The target is neuroglobin, an oxygen-binding heme protein of nerve cells, here from an amniote. Its binding site is a mostly helical surface that mixes nonpolar, polar and charged side chains.

Target sequence: MERDGLSSADQKLIRESWQKVGDSPLEHGVVLFTRLFDLDPDLLPLFKYNCKKFSTPQECLSSPEFLEHIRKVMLVIDAAVTHLENLHCLEDYLANLGRKHQAVGVKVESFQAVGDSLLYMLEKCHGPAFKMNVREAWIKLYSTVVKAMSCGWNVSRKVE

The starting design is an 85-residue minibinder: MSPIFRRFLERTLRIVSRMERAGGVTEEDRRRYRAMRLRVQALLAAGRATGEERYQIAFAVVRLLGATRNREVLQALLDYLDALN

The two are predicted to dock like this:
């Protein structure tokens, strides 16, 4: 496979920059979701557990159920980073994940806010070391993931 | 211990135990499989795991996957994550 938008240099940059996040994955996930709720507040009502909704982002981020969701999101990203040379092996899982997000009311447009929040978290983690080439590599990876998730979106609409 | 998490541990145990004995596995990877086997066996023997322990073992499986690139380990992880949805 010659090109999927991620060069070997891109892959190295992504793996290296992700290692530091792995030292405190829940803490970094909280940074990501705090930013996400700031950028797309309409996502907050979509999180409910035992029919209970959250009134504020801080109430949500204190919930044990939501912290488990954060942990899962961080594991999914970690799995993608682990398979940068063959993201195709994740396609079916990501398509199914996209269908489940559509079913609970997540809009495709919200993926831009998610991507921006991911980049924000990485920037906060690395500070000045988060250079343009690292940022661009992550944008390429995220675009690939969104494409795979969006394919599941379109299939659901056809089937009803 | 939840049935979903127990199944994940049991599947992981089966895979890493087989790989520990397999031909063609480097000694470095065999040590990784052995270490994971011992961790999984300890959790199964304890019969319970906190949320943090569940996260930490899943994270260790991701690290094993990254080092060994084992497709069966990947599939076990993805099936576990899917079951949690």
């Amino acid at each position: 496979m010659e090109r999927d938008g991620l060069s070997s240099a891109d892959q190295k940059l992504i793996r290296e920059s992700w290692q530091k996040v792995g030292d405190s994955p829940l803490e970094h996930g909280v940074v990501l979701f705090t930013r996400l709720f700031d950028l797309d507040p309409d996502l907050l009502p979509l999180f409910k557990y035992n029919c209970k909704k959250f009134s504020t982002p801080q109430e949500c981020l204190s919930s044990p159920e939501f912290l488990e969701h954060i942990r899962k999101v961080m594991l999914v990203i970690d799995a993608a980073v682990t398979h940068l040379e063959n993201l195709h092996c994740l396609e079916d899982y990501l398509a199914n994940l996209g269908r489940k997000h559509q079913a609970v009311g997540v809009k495709v447009e919200s993926f831009q806010a998610v991507g921006d929040s991911l980049l924000y978290m990485l920037e906060k983690c690395h500070g000045p070391a988060f250079k343009m080439n690292v940022r661009e590599a992550w944008i390429k990876l995220y675009s690939t993931v969104v494409k795979a998730m969006s394919c599941g979106w379109n299939v659901s609409r056809k089937v009803e | 211990m939840s049935p979903i998490f127990r199944r994940f541990l049991e599947r992981t145990l089966r895979i890493v135990s087989r790989m520990e004995r397999a031909g063609g596995v480097t000694e470095e990877d065999r040590r990784r499989y052995r270490a994971m086997r011992l961790r999984v066996q300890a959790l199964l023997a304890a019969g319970r795991a906190t949320g943090e322990e569940r996260y930490q073992i899943a994270f260790a499986v991701v690290r094993l996957l990254g080092a060994t690139r084992n497709r069966e380990v990947l599939q076990a992880l993805l099936d576990y994550l899917d079951a949690l949805n």

All structures and binding outcomes here are computed, and none is measured. Each step makes one swap in the parent sequence, meaning the best binder so far.

Q: Binder Tyr55, in helix 3, rests against target Pro25, Arg71 and Leu75. Could swapping Tyr55 to Asp boost binding?

A: No, it is predicted to reduce binding. Asp55 forms a salt bridge with target Arg71 but leaves Pro25 and Leu75, and binder Glu52 loses its own bridge to that arginine. Trading one charge pair for another probably cannot repay the loss of the ring's packing.

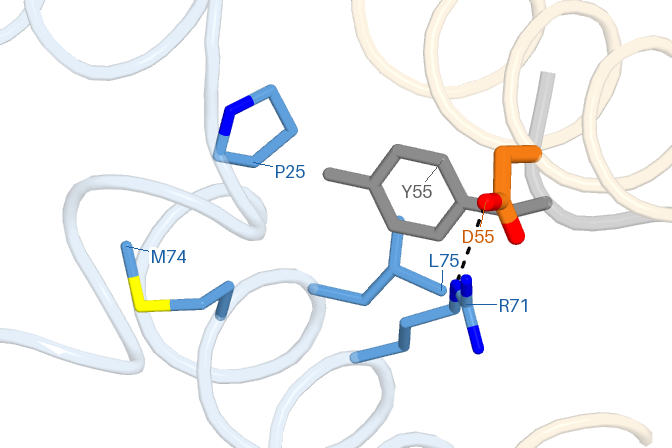
Tyr55 to Asp, with the old side chain gray, the new one orange, and target Pro25, Arg71, Met74 and Leu75 blue. Here and below, any dashes link polar atoms that lie close in one sampled model; some don't hold up in repeat predictions, and the text doesn't count them.

Q: Binder Arg63, in helix 3, makes a salt bridge with target Asp78. Is Arg63 to Leu harmful or helpful?

A: Neither, apparently: predicted binding stays about level, and the parent sequence keeps arginine. Leu63 has no lasting contact with the target, which suggests that the bridge adds little, as is common where water competes for charges.

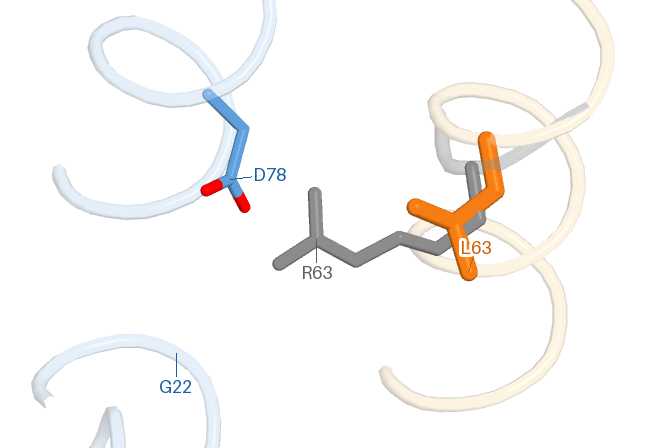
Arg63 to Leu, with target Gly22 and Asp78.

Q: Binder Leu78, in helix 4, lies against target Leu90 and Tyr93. Were the binder to carry Leu78 to Arg, how would it fare?

A: Far worse than the parent sequence, by prediction. No reliable bound arrangement emerges, so the new contacts are unknown. A long, charged side chain probably suits this nonpolar patch poorly.

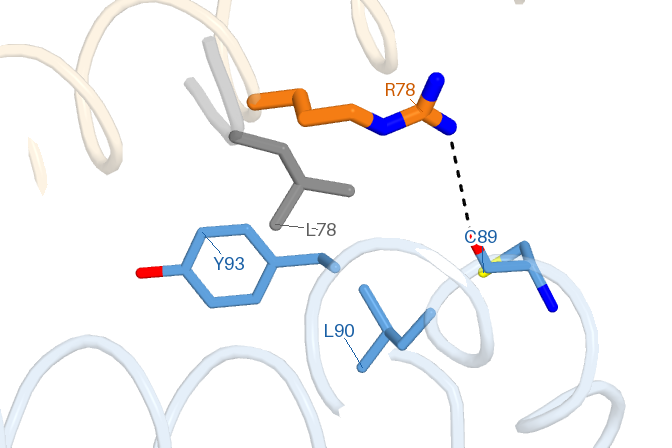
Leu78 to Arg, with target Cys89, Leu90 and Tyr93.

Q: Binder Leu74, in helix 4, nestles against target His83, Cys89 and Leu90. Does Leu74 to His make a weaker binder?

A: Yes, it is expected to be weaker. The binder's placement on the target is again uncertain, so contacts cannot explain the result. A flat, polar ring may be a poor substitute for leucine's hydrocarbon surface.

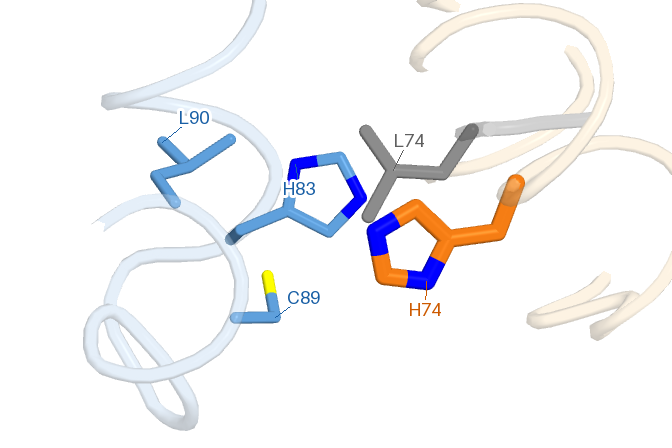
Leu74 to His, with target His83, Cys89 and Leu90.

Q: Binder Leu77, in helix 4, makes no consistent contact with the target. Is Leu77 to Phe predicted to improve on the parent sequence?

A: Yes, it is an improvement, and the swap is carried forward. Phe77 grazes target Leu75 and Ala79, while binder Leu81 gains a backbone hydrogen bond with target Lys72. The larger side chain may reach nonpolar surface that leucine leaves uncovered.

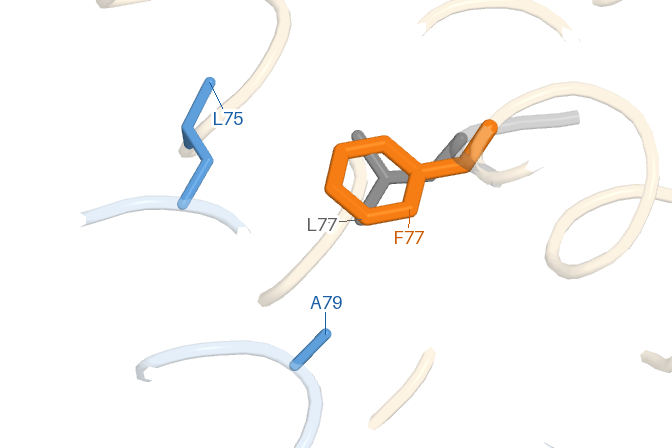
Leu77 to Phe, with target Leu75 and Ala79.

Q: Binder Phe59, in helix 3, now leans on target Asp78. Would the Phe59 to Leu variant bind more weakly than the parent sequence, or more strongly?

A: More strongly, according to the prediction, so Leu59 joins Phe77 in the parent sequence. It only brushes target Leu75 and Asp78, which hardly explains the gain. Perhaps a smaller side chain sits more easily beside the charged aspartate.

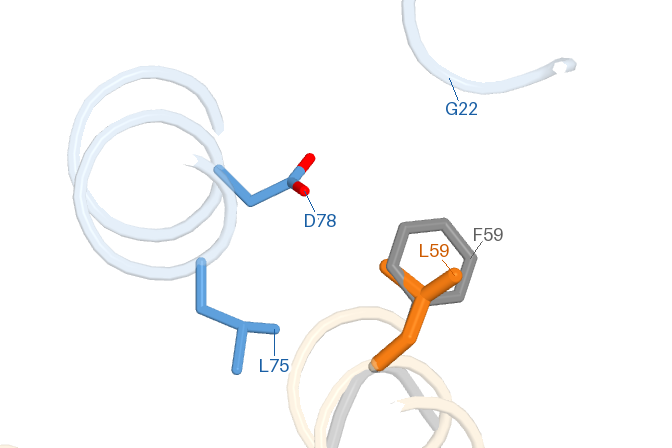
Phe59 to Leu, with target Gly22, Leu75 and Asp78.

Q: The binder's own Arg71, in helix 4, lightly touches Asn86 in a target loop. Could Arg71 to Met boost binding?

A: No, computed binding falls. Met71 skims target Cys89 instead, and binder Arg69 no longer sits near the like-charged target Arg15. Neither change explains the decline, though this peripheral position may prefer a charged, well-hydrated residue.

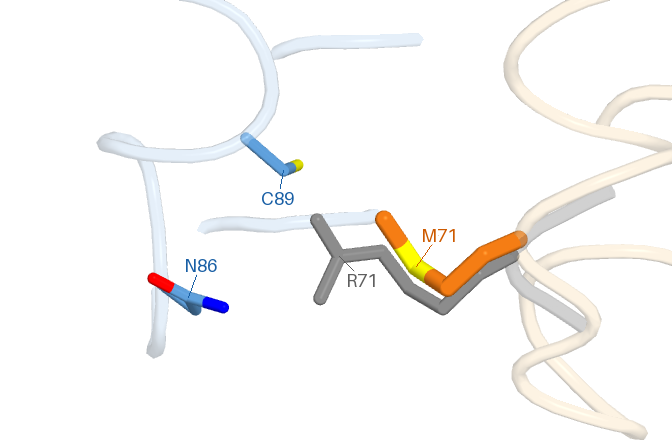
Binder Arg71 to Met, with target Asn86 and Cys89.

Q: Binder Glu52, in helix 3, forms a salt bridge with target Arg71. Is Glu52 to Arg harmful or helpful?

A: Very harmful, in the prediction. Arg52 finds no stable partner, and packing is also lost between binder Leu81 and target Val76 and between binder Asp82 and target Tyr93. Reversing the charge probably turns attraction into repulsion and unsettles the wider interface.

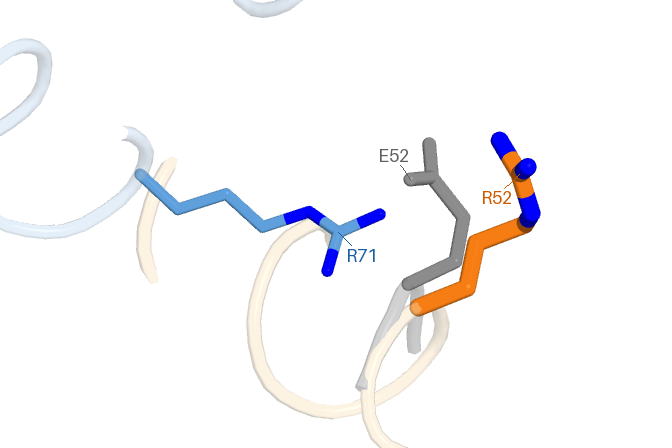
Glu52 to Arg, with target Arg71.

Q: This step returns to binder Leu78, which contacts target Leu90 and Tyr93. How would a binder carrying Leu78 to Phe fare?

A: It is expected to fare far worse than the parent sequence. Phe78 keeps both partners and adds target Ala79. Binder Arg69 parts from target Arg15, and binder Leu84 loses a backbone hydrogen bond with target Lys72. With both arginine and phenylalanine disfavored, this spot seems to need leucine's size and shape as well as its nonpolar character.

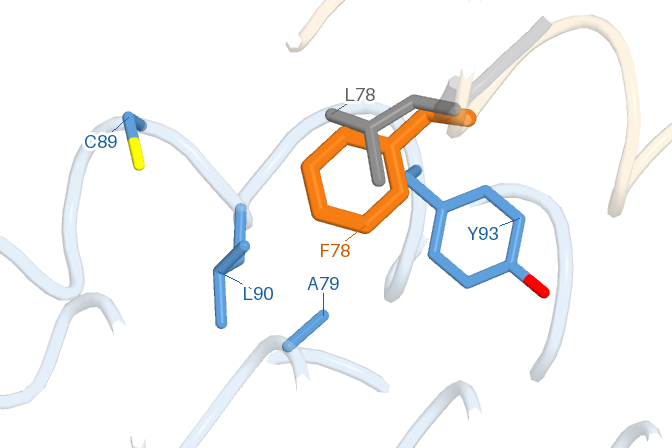
Leu78 to Phe, with target Ala79, Cys89, Leu90 and Tyr93.

Q: Binder Leu81, in helix 4, sits among target Leu75, Val76 and Tyr93 and shares a backbone hydrogen bond with target Lys72. Does Leu81 to Ile weaken binding?

A: Yes, predicted binding is far weaker. Ile81 touches target Lys72, Leu75 and Tyr93 but loses Val76 and the hydrogen bond, and binder Asp82 comes away from target Tyr93. Binder Leu59 and Phe77 settle onto target Asp78 and Ala79 respectively, and binder Arg69 moves off target Arg15, without making up the difference. Isoleucine branches closer to the backbone, which probably spoils a close fit.

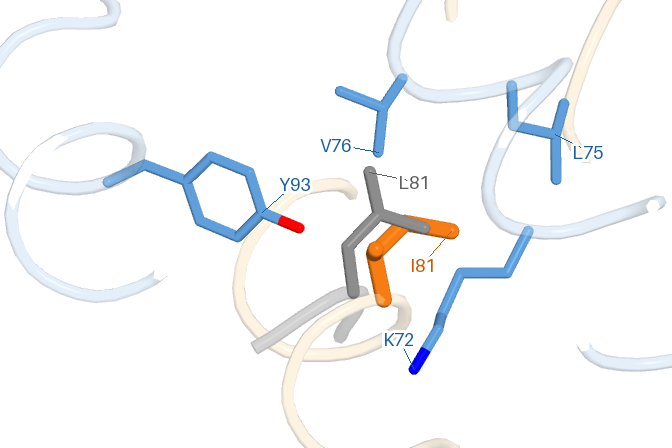
Leu81 to Ile, with target Lys72, Leu75, Val76 and Tyr93.

Q: Binder Arg71 still makes glancing contact with target Asn86. Is Arg71 to Trp predicted to be an improvement?

A: No, it is a large setback. Trp71 lies against target Cys89, and binder Leu59 against target Asp78. However, binder Asp82 loses its packing with target Tyr93, and binder Leu84 its backbone hydrogen bond with target Lys72. The bulky ring may shift how helix 4 sits, and the lost charge may also matter.

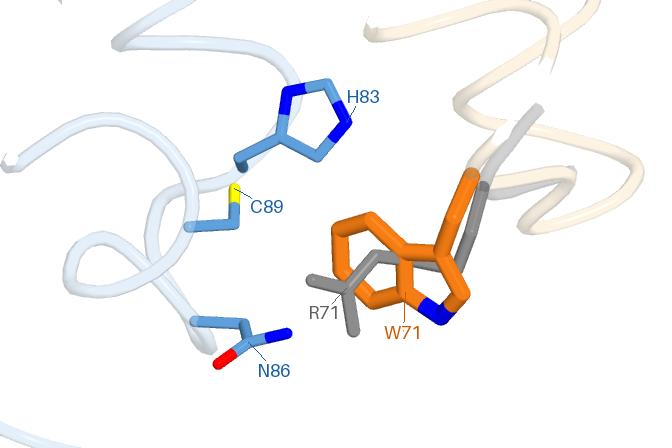
Binder Arg71 to Trp, with target His83, Asn86 and Cys89.

Q: At that same binder position beside target Asn86, would Arg71 to Tyr give weaker binding or stronger?

A: Much weaker, as modelled. Tyr71 makes no persistent target contact, although binder Leu59 again meets target Asp78. The contacts leave the drop unexplained, but three uncharged replacements all losing suggests that arginine's charge or polarity is useful here.

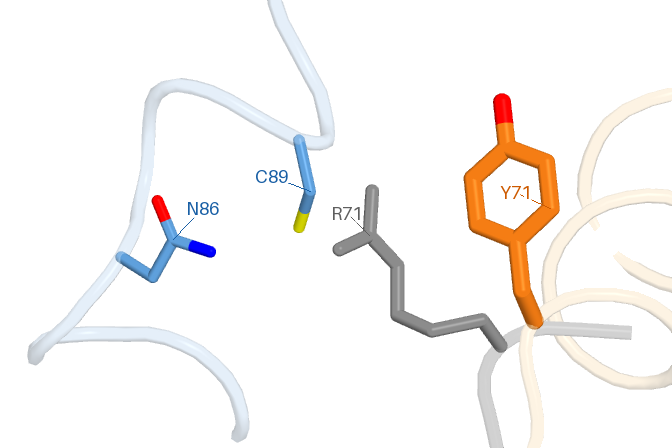
Binder Arg71 to Tyr, with target Asn86 and Cys89.

Q: Binder Asn85, at the chain's end just beyond helix 4, only just reaches target Lys72. Were the binder to carry Asn85 to Trp, how would it fare?

A: Worse than the parent sequence, by prediction. Trp85 spreads over target His69, Lys72, Leu97 and His101 and hydrogen-bonds to target Tyr93, while binder Leu81 loses its backbone hydrogen bond with target Lys72. Making room for the ring may cost more than its contacts return.

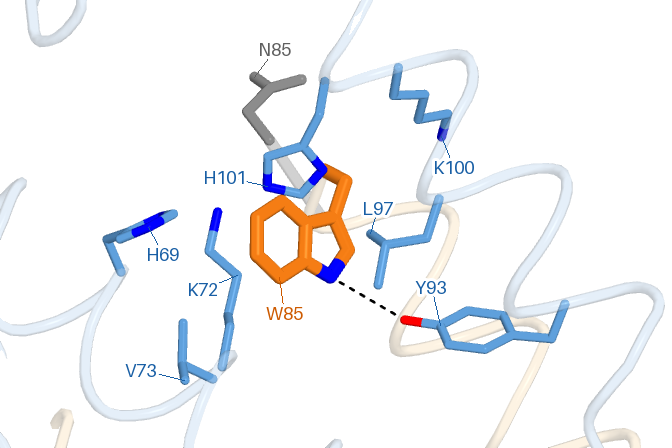
Asn85 to Trp, with target residues including His69, Lys72, Tyr93, Leu97 and His101.

Q: Binder Gly51, in helix 3, has faint contact with target Glu68 and Arg71. Is Gly51 to Glu harmful or helpful?

A: Harmful to predicted binding, apparently. Glu51 gains a salt bridge with target Arg71 but also presses against target Glu68. Repulsion between the two acids probably outweighs the new attraction.

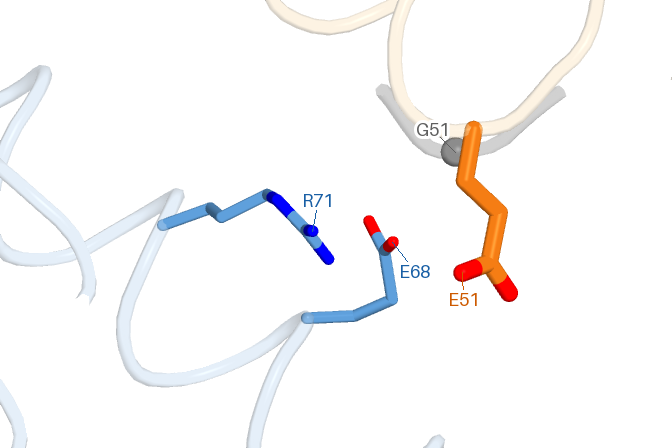
Gly51 to Glu, with target Glu68 and Arg71.

Q: Binder Leu65, in helix 3, rests on target His83. How would a binder carrying Leu65 to Ser fare against the parent sequence?

A: It is predicted to fare better, and the swap is kept. Ser65 hydrogen-bonds to target His83. Binder Leu59 closes onto target Leu75 and Asp78, and binder Val62 shifts from target Asp78 to Ala79. Binder Arg69 leaves both the like-charged target Arg15 and its salt bridge with target Glu85. A small hydroxyl side chain plausibly suits the polar histidine and lets helix 3 seat better.

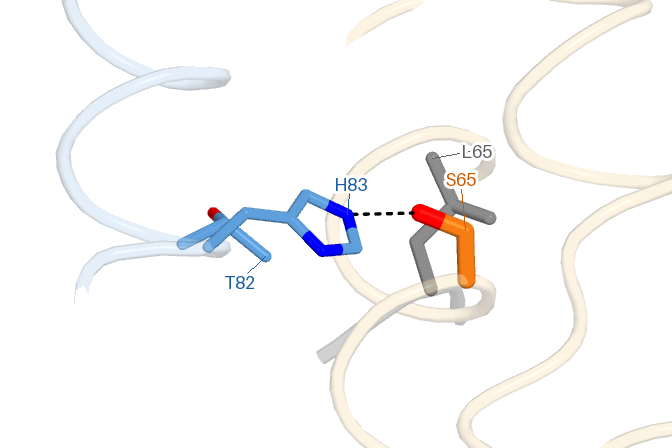
Leu65 to Ser, with target Thr82 and His83.

The best design of the series combines Phe59 to Leu, Leu65 to Ser and Leu77 to Phe. It is predicted to bind far better than the start, with a confidently modelled interface.

Its sequence is: MSPIFRRFLERTLRIVSRMERAGGVTEEDRRRYRAMRLRVQALLAAGRATGEERYQIALAVVRLSGATRNREVLQAFLDYLDALN

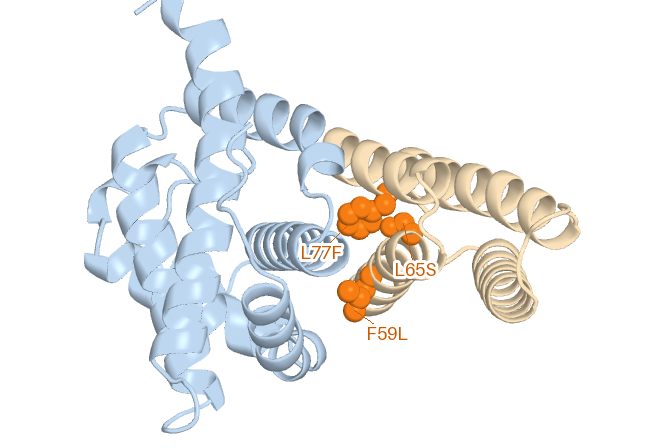
The whole final complex, with the target pale blue, the binder pale orange, and side chains that differ from the start as orange spheres.

For this target, the predictions favor a closely fitted nonpolar core on binder helices 3 and 4. Binder Tyr55, Ala58, Leu59, Val62 and Phe77 cover the area around target Leu75 and Ala79, with aromatic rings preferred at 55 and 77 and the smaller leucine at 59. Binder Leu74, Leu78 and Leu81 follow the surface from target Cys89 and Leu90 to Tyr93 and Val76, and leucine beats every alternative tried there.

Around that core, they favor an acid at binder 52 facing target Arg71, a small hydrogen-bonding residue at binder 65 facing target His83, and arginine at binder 71. Binder Arg54 and Asp82 also pair with target Glu68 and Lys100 respectively, though no swap tests them, while binder Arg63 appears replaceable.

The predictions argue against charge, polarity, extra bulk or altered branching among the core leucines of helix 4, against like charges beside target Glu68 or Arg71, and against large aromatic rings at binder 71 or 85, even when they add contacts.